The target was the catalytic subunit of a bacterial molybdopterin synthase, an enzyme of molybdenum cofactor biosynthesis. The site combined a patch of aromatic and aliphatic side chains with neighboring helices rich in charged residues.

Target sequence: MNPLFKISTSPLEALDLRGSLADEKAGGYVSFEGWVRDCNEGHEVISLEYEVYAELAEKEGSRILSEVTGKFGVRGARCFHRVGHLNLGEMAVWVGVTAVHRDNAFLACRYIIDEVKKRVPIWKKEHYQSGDSGWVGSSPASTGDPDSQPSQ

The starting design was a helical minibinder of 66 residues: SLFDLPPQEAIRRFLLRIRRIPFPLEAPLRLWYAFKDAVDAKSPAERRRARERTERLMAAERAKLQ

Folding the sequences together gives this model.
């Protein structure tokens, strides 16, 4: 099964994501779903908007999924990331992996989400209860720079 | 300069900037990796070299567009 990374402007909940990985030869299926939470980094979040450089994101996302096949020998791997406006509880990202053995599926699923958050050019603007808003990258703390350096 | 901004704002502005230029897709990917190296640099010397490489690559890719 060919790996697939996609950017979606439509709600992920409306897609048959697990069904797209149906495989009679796979003994395990593992998924991860990232949902919009009501709190992020000490702020009370009420909604958010994702932006993306879609062509670049799909190219880098596809590379991540190809790495997974080589590293873990999984049978199927897919990742969809929602963009546009999302309310609390909506699914922002889905990762699905099928493998013969469950350990490989768990490892691959973890690798995919960690690498997507690190490498894919997707960023978000959160809308807070306080009325403030800000753009947040996929790994704002990874540089060691003070991310909490707001200009007021 | 983009490199004086917080990393998330710098990334956003850089990516929006290169998306508006009609590069063939390989160029934006190379520019993204070069820029990310500068954002992720562990020392001032690494950051300076990565910034210079990003600027040179940008100039070279823009020159191809005439």
């Amino acid at each position: 099964m060919n790996p697939l990374f996609k950017i979606s402007t439509s709600p992920l909940e409306a897609l048959d994501l697990r069904g797209s990985l149906a495989d009679e030869k796979a003994g395990g299926y593992v998924s991860f779903e990232g949902w919009v939470r009501d709190c992020n980094e000490g702020h009370e979040v009420i909604s958010l908007e994702y932006e993306v450089y879609a062509e670049l994101a799909e190219k880098e996302g596809s590379r991540i999924l190809s790495e997974v096949t080589g590293k873990f020998g999984v049978r199927g791997a897919r990742c969809f990331h929602r963009v546009g406006h999302l309310n609390l509880g909506e699914m922002a990202v889905w990762v699905g992996v099928t493998a013969v053995h469950r350990d490989n599926a768990f490892l691959a699923c973890r690798y995919i989400i960690d690498e997507v958050k690190k490498r894919v050019p997707i960023w978000k603007k959160e809308h807070y209860q306080s009325g403030d808003s800000g753009w947040v990258g996929s790994s704002p703390a990874s540089t060691g720079d003070p991310d909490s350096q707001p200009s007021q | 300069s983009l490199f004086d901004l917080p990393p998330q704002e710098a990334i956003r502005r850089f990516l929006l900037r290169i998306r508006r230029i009609p590069f063939p897709l390989e160029a934006p990917l190379r520019l993204w990796y070069a820029f990310k190296d500068a954002v992720d640099a562990k020392s001032p010397a690494e950051r300076r070299r990565a910034r210079e490489r990003t600027e040179r690559l940008m100039a070279a890719e823009r020159a191809k567009l005439q």

All structures and binding outcomes described here were predicted by computation, and none was measured.

Two binder helices formed the starting interface. On helix 1, L15 lay against target Y53, P121 and W123, flanked by R12, L16, I18 and R19, while Q8 reached target V136 and G137. On helix 2, W32 covered target L56 and P121, and its neighbors met the charged helices. Each round changed the parent sequence, meaning the best design up to that point.

Round 1 introduced E9K/I18F/D40G, and predicted affinity fell sharply. In the parent, E9 had grazed target W135, I18 had rested on target Y53, and D40 had made no lasting contact. The variant could not be placed reliably on the target, so the loss could not be traced to one replacement.

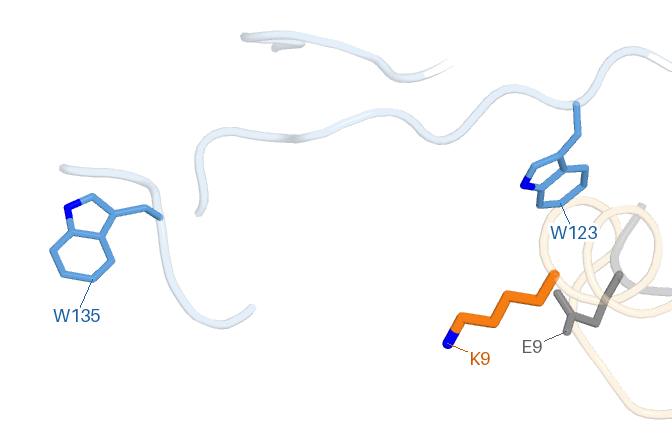
E9K near target W123 and W135, with the old side chain gray, the new one orange and target residues blue. These views use one predicted model apiece and draw its polar contacts as dashes; the discussion ignores those that don't recur across predictions.

Round 2 tested E9A alone, which left predicted affinity about level and was not kept. Alanine brushed target W135 as lightly as glutamate had, suggesting that the charge at this edge of helix 1 contributed little.

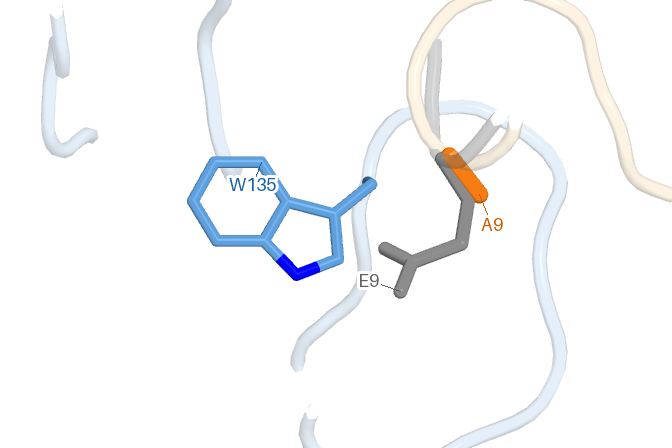
E9A beside target W135, with the old binder laid onto the new pose.

In round 3, K36R scored about the same as the parent sequence. Lysine on helix 2 had donated a hydrogen bond to the backbone of target K118, whereas arginine only skimmed target K117 and K118. That bond seemed dispensable in this setting, but with nothing gained, lysine stayed.

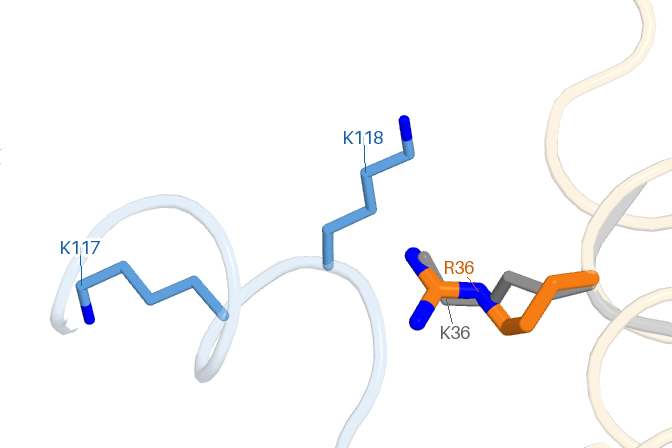
K36R beside target K117 and K118, with the old binder laid onto the new pose.

Round 4 combined P7K/Q8M/V39M and scored far below the parent, with no dependable bound arrangement. Of the three original residues, only Q8 had steadily engaged the target, including a hydrogen bond to the backbone of target G137. Methionine lacks glutamine's amide, a plausible but unproven cause of the loss.

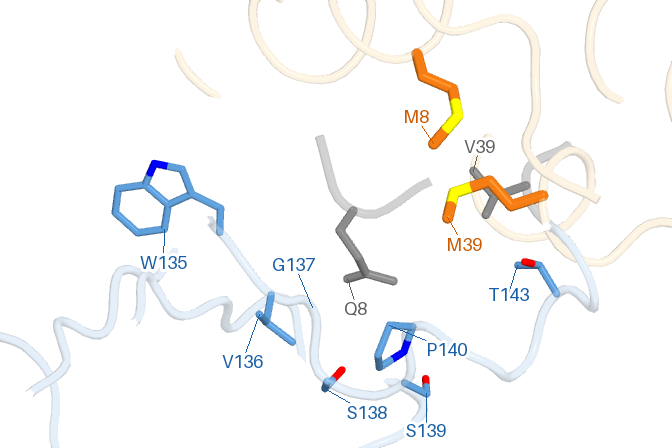
Q8M/V39M with target W135 through P140 and T143, the variant laid onto the earlier design's pose.

With E9K/L15Y/R19E in round 5, predicted affinity decreased. L15 had occupied the hydrophobic patch, and R19 had lain along target Y53 while hydrogen bonding to the backbone of target V52. Added bulk or reversed charge could have disturbed this region, but the variant's placement was too uncertain to tell.

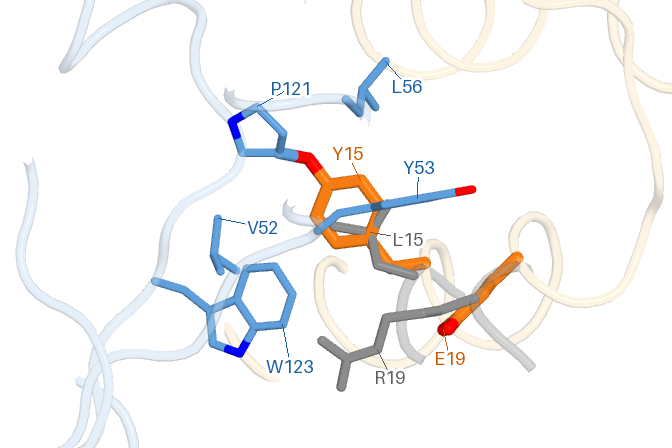
L15Y/R19E with target V52, Y53, L56, P121 and W123.

Round 6 made the replacement Y33L, and predicted affinity rose. Tyrosine on helix 2 had hydrogen bonded to target E60 and R63; leucine instead leaned against target R119. The binder shifted, bringing Q8 to target K124, W32 to target V120 and K36 to the backbone of target K117, although R12 left target W135 and L29 left target L56. The smaller side chain may have allowed a fit worth more than the lost hydrogen bonds. This variant became the parent sequence.

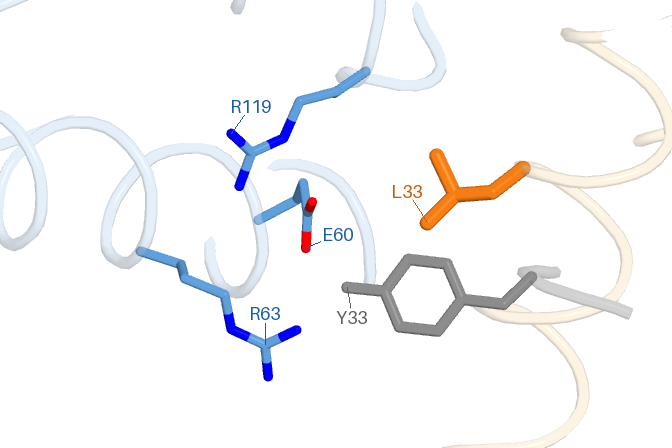
Y33L with target E60, R63 and R119.

In round 7, P28N/L33Y/R62L scored below the new parent. N28 exchanged proline's contact with target L56 for a hydrogen bond to target Y53, Y33 returned to target E60, and position 62 on helix 3 remained outside the interface. The contacts of Q8 with target K124 and W32 with target V120 disappeared, consistent with undoing round 6, though the other replacements may have contributed.

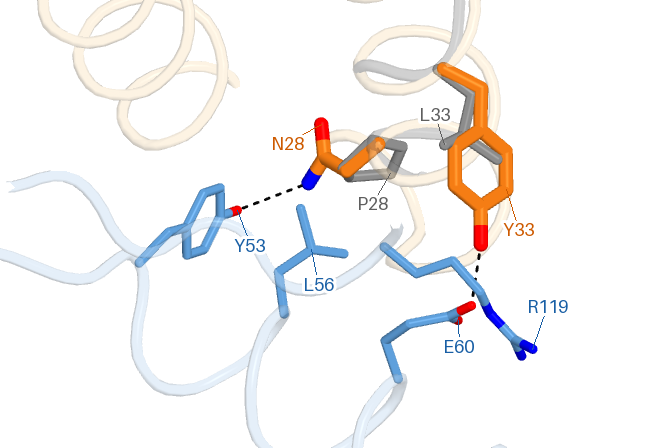
P28N/L33Y with target Y53, L56, E60 and R119, the old binder laid onto the new pose.

Round 8 tried P7Y, which was expected to hurt binding. Proline on helix 1 had lacked a steady partner, while tyrosine reached target S138, S139 and P140 and hydrogen bonded to target Q149 as the binder shifted. The added contacts did not explain the decline, although this serine-rich tail may be too flexible to offer useful support.

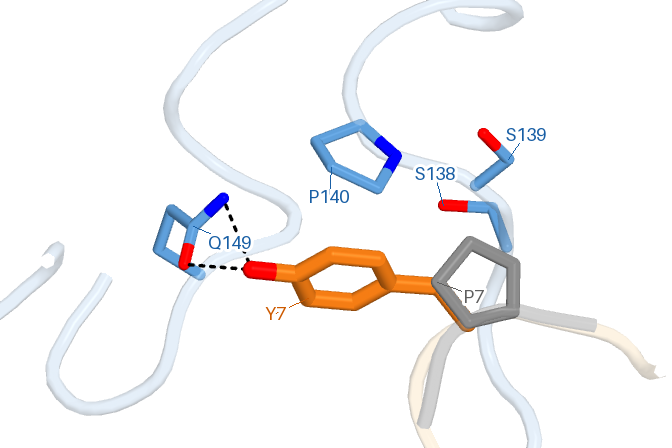
P7Y with target S138, S139, P140 and Q149, the old binder laid onto the new pose.

L29W, in round 9, lowered predicted affinity. Leucine on helix 2 had touched target E60, and tryptophan spread across target L56, K59, E60 and R63, hydrogen bonding to the glutamate. However, Q8 lost its packing against target K124, P28 left target L56, and K36 lost its bond to target K117. The large ring probably gained its contacts by displacing the rest of the binder.

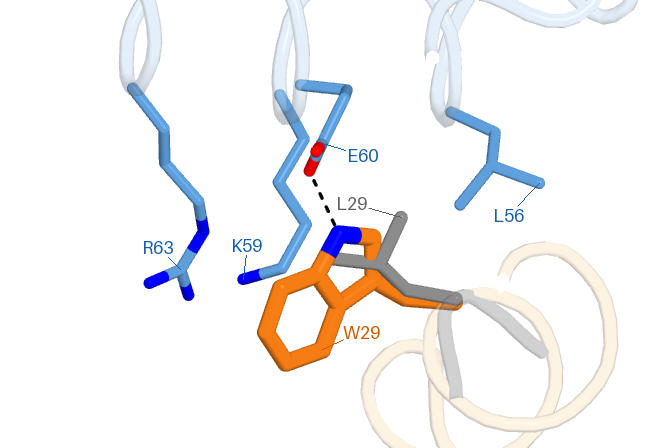
L29W with target L56, K59, E60 and R63, the old binder laid onto the new pose.

Round 10 introduced P28K, and predicted affinity increased greatly. Lysine preserved proline's contact with target L56 while adding both packing and a hydrogen bond with target Y53, and in the shifted complex L29 reached target K59. A long hydrocarbon chain ending in an amine can plausibly serve a leucine and a tyrosine at once, which the shorter asparagine of round 7 had not done. Removing proline may also have eased the geometry of helix 2. P28K was carried forward with Y33L.

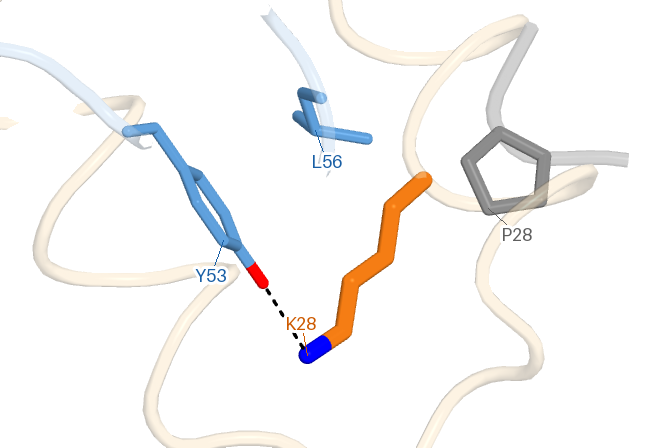
P28K with target Y53 and L56.

Round 11 brought L15M/L33Q/K36R, and predicted affinity fell. M15 kept leucine's partners, but Q33 lost hold of target R119, and R36 left target K118 to hydrogen bond with target S151. A new salt bridge from R12 to target E51 did not compensate. Since K36R had been neutral earlier, the polar residue at 33 was a reasonable suspect, though it was not tested alone.

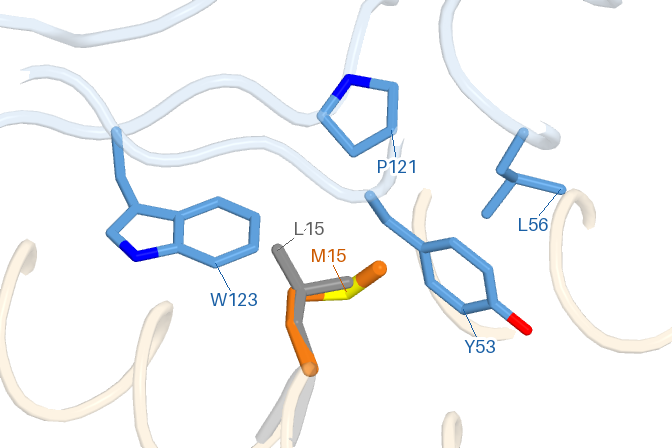
L15M with target Y53, L56, P121 and W123.

The round 12 variant, P7L/Q8M/V39H, scored far below the parent. Q8 had by now been hydrogen bonding to the backbone of target K124 and V136; methionine retained some packing but neither bond. L7 gave up proline's contact with target S139, and H39 found no partner. Both variants containing Q8M had thus fared very poorly, implicating the amide, although both also altered positions 7 and 39.

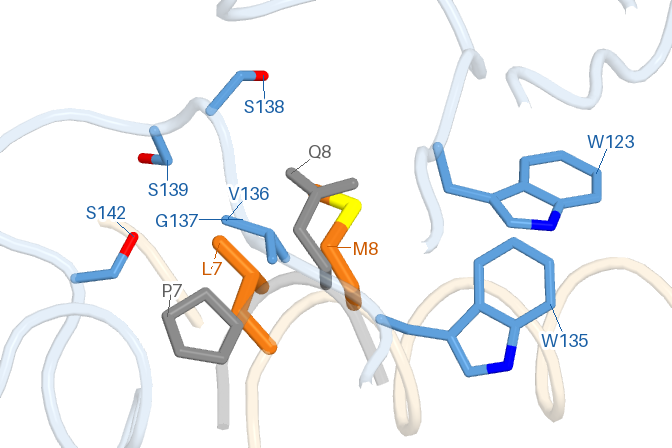
P7L/Q8M with target W123, W135 through S139, and S142.

In round 13, L15T decreased predicted affinity. Threonine still met target Y53 and W123 but no longer reached target P121, and W32 lost its hydrogen bond to the backbone of target R119. A short, polar side chain apparently underfilled this hydrophobic patch.

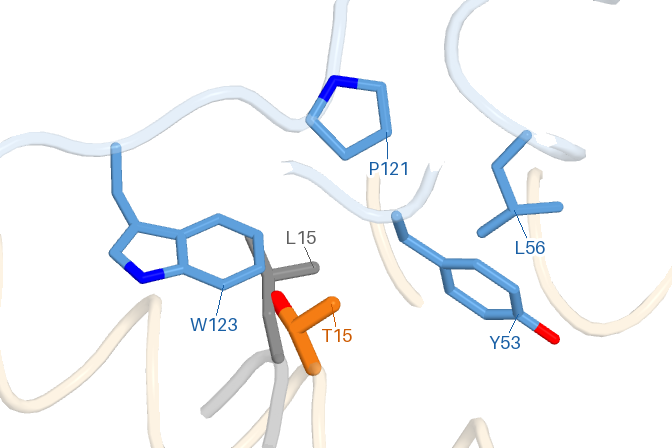
L15T with target Y53, L56, P121 and W123.

Round 14 tested R12Q, with little change in predicted affinity. Arginine had lain against target W123 and W135; glutamine kept the former and hydrogen bonded to target E51. Gain and loss seemed to balance, and the parent was retained.

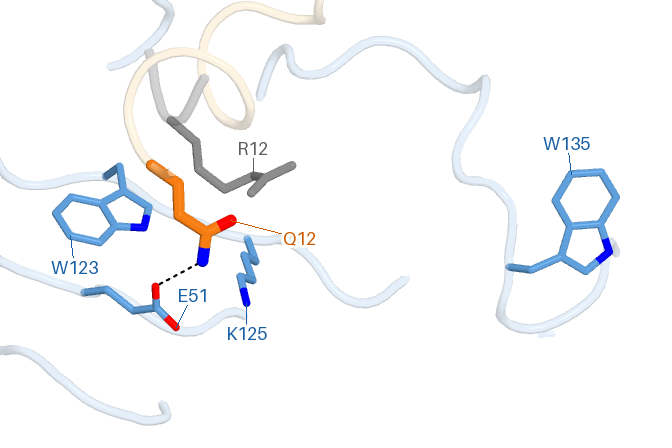
R12Q with target E51, W123, K125 and W135.

L5V, in round 15, scored about level with the parent and was not adopted. Neither side chain at this loop position made a persistent contact with the target.

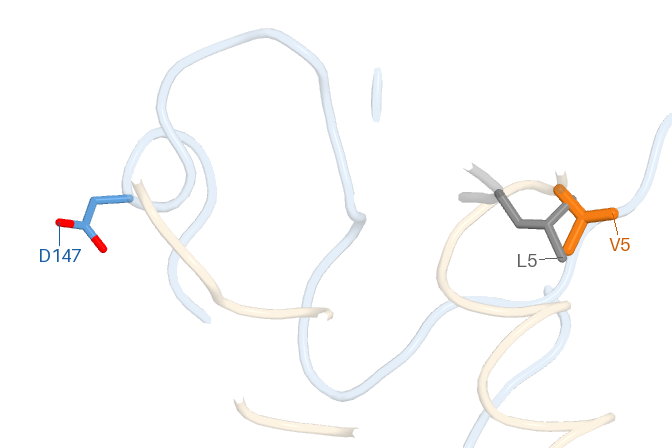
L5V with target D147.

Round 16 combined R12K/L25V/L29I, and predicted affinity rose. K12 stayed against target W123 and formed a salt bridge with target E51. V25 kept target E55 and K59 but released target L56, which I29 picked up alongside target K59 and E60. Charge pairing, rearranged packing or both could have accounted for the gain, and all three replacements were kept.

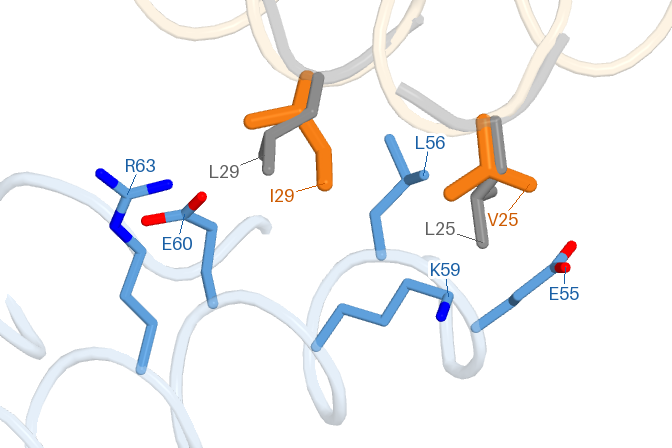
L25V/L29I with target E55, L56, K59, E60 and R63.

The best design overall carried R12K/L25V/P28K/L29I/Y33L. It scored far above the starting design, and its interface was predicted with confidence.

Final sequence: SLFDLPPQEAIKRFLLRIRRIPFPVEAKIRLWLAFKDAVDAKSPAERRRARERTERLMAAERAKLQ

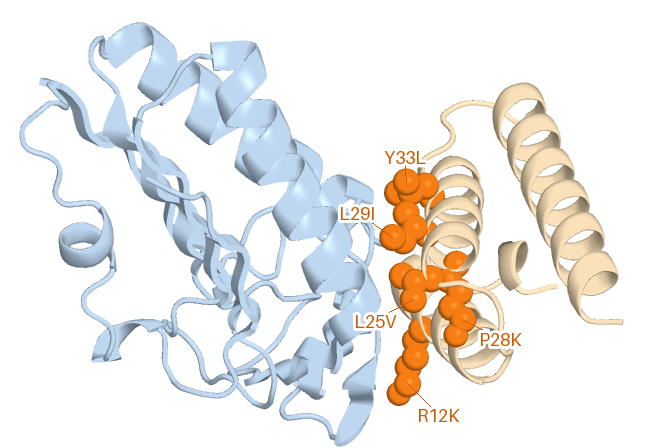
The final complex, with the target pale blue, the binder pale orange and side chains that differ from the start as orange spheres.

Against this target, the predictions favored a hydrophobic center bordered by hydrogen bonds to the target backbone. On helix 1, this meant leucine at 15 over target Y53, P121 and W123, supported by L16 and R19, with glutamine at 8 bonding to target K124 and lysine at 12 pairing with target E51. On helix 2, the clearest preferences were lysine at 28, spanning target Y53 and L56, and leucine at 33, against target R119. Modest aliphatic side chains at 25 and 29 accompanied them, as did K36 at the backbone of target K117 and K118, and W32, never varied, over target V120 and P121.

The predictions disfavored large aromatic residues at binder positions 7, 29 and 33, a small polar residue at 15, and combinations that removed the amide at 8. Extra contacts at one position were a poor guide unless the rest of the interface held its fit.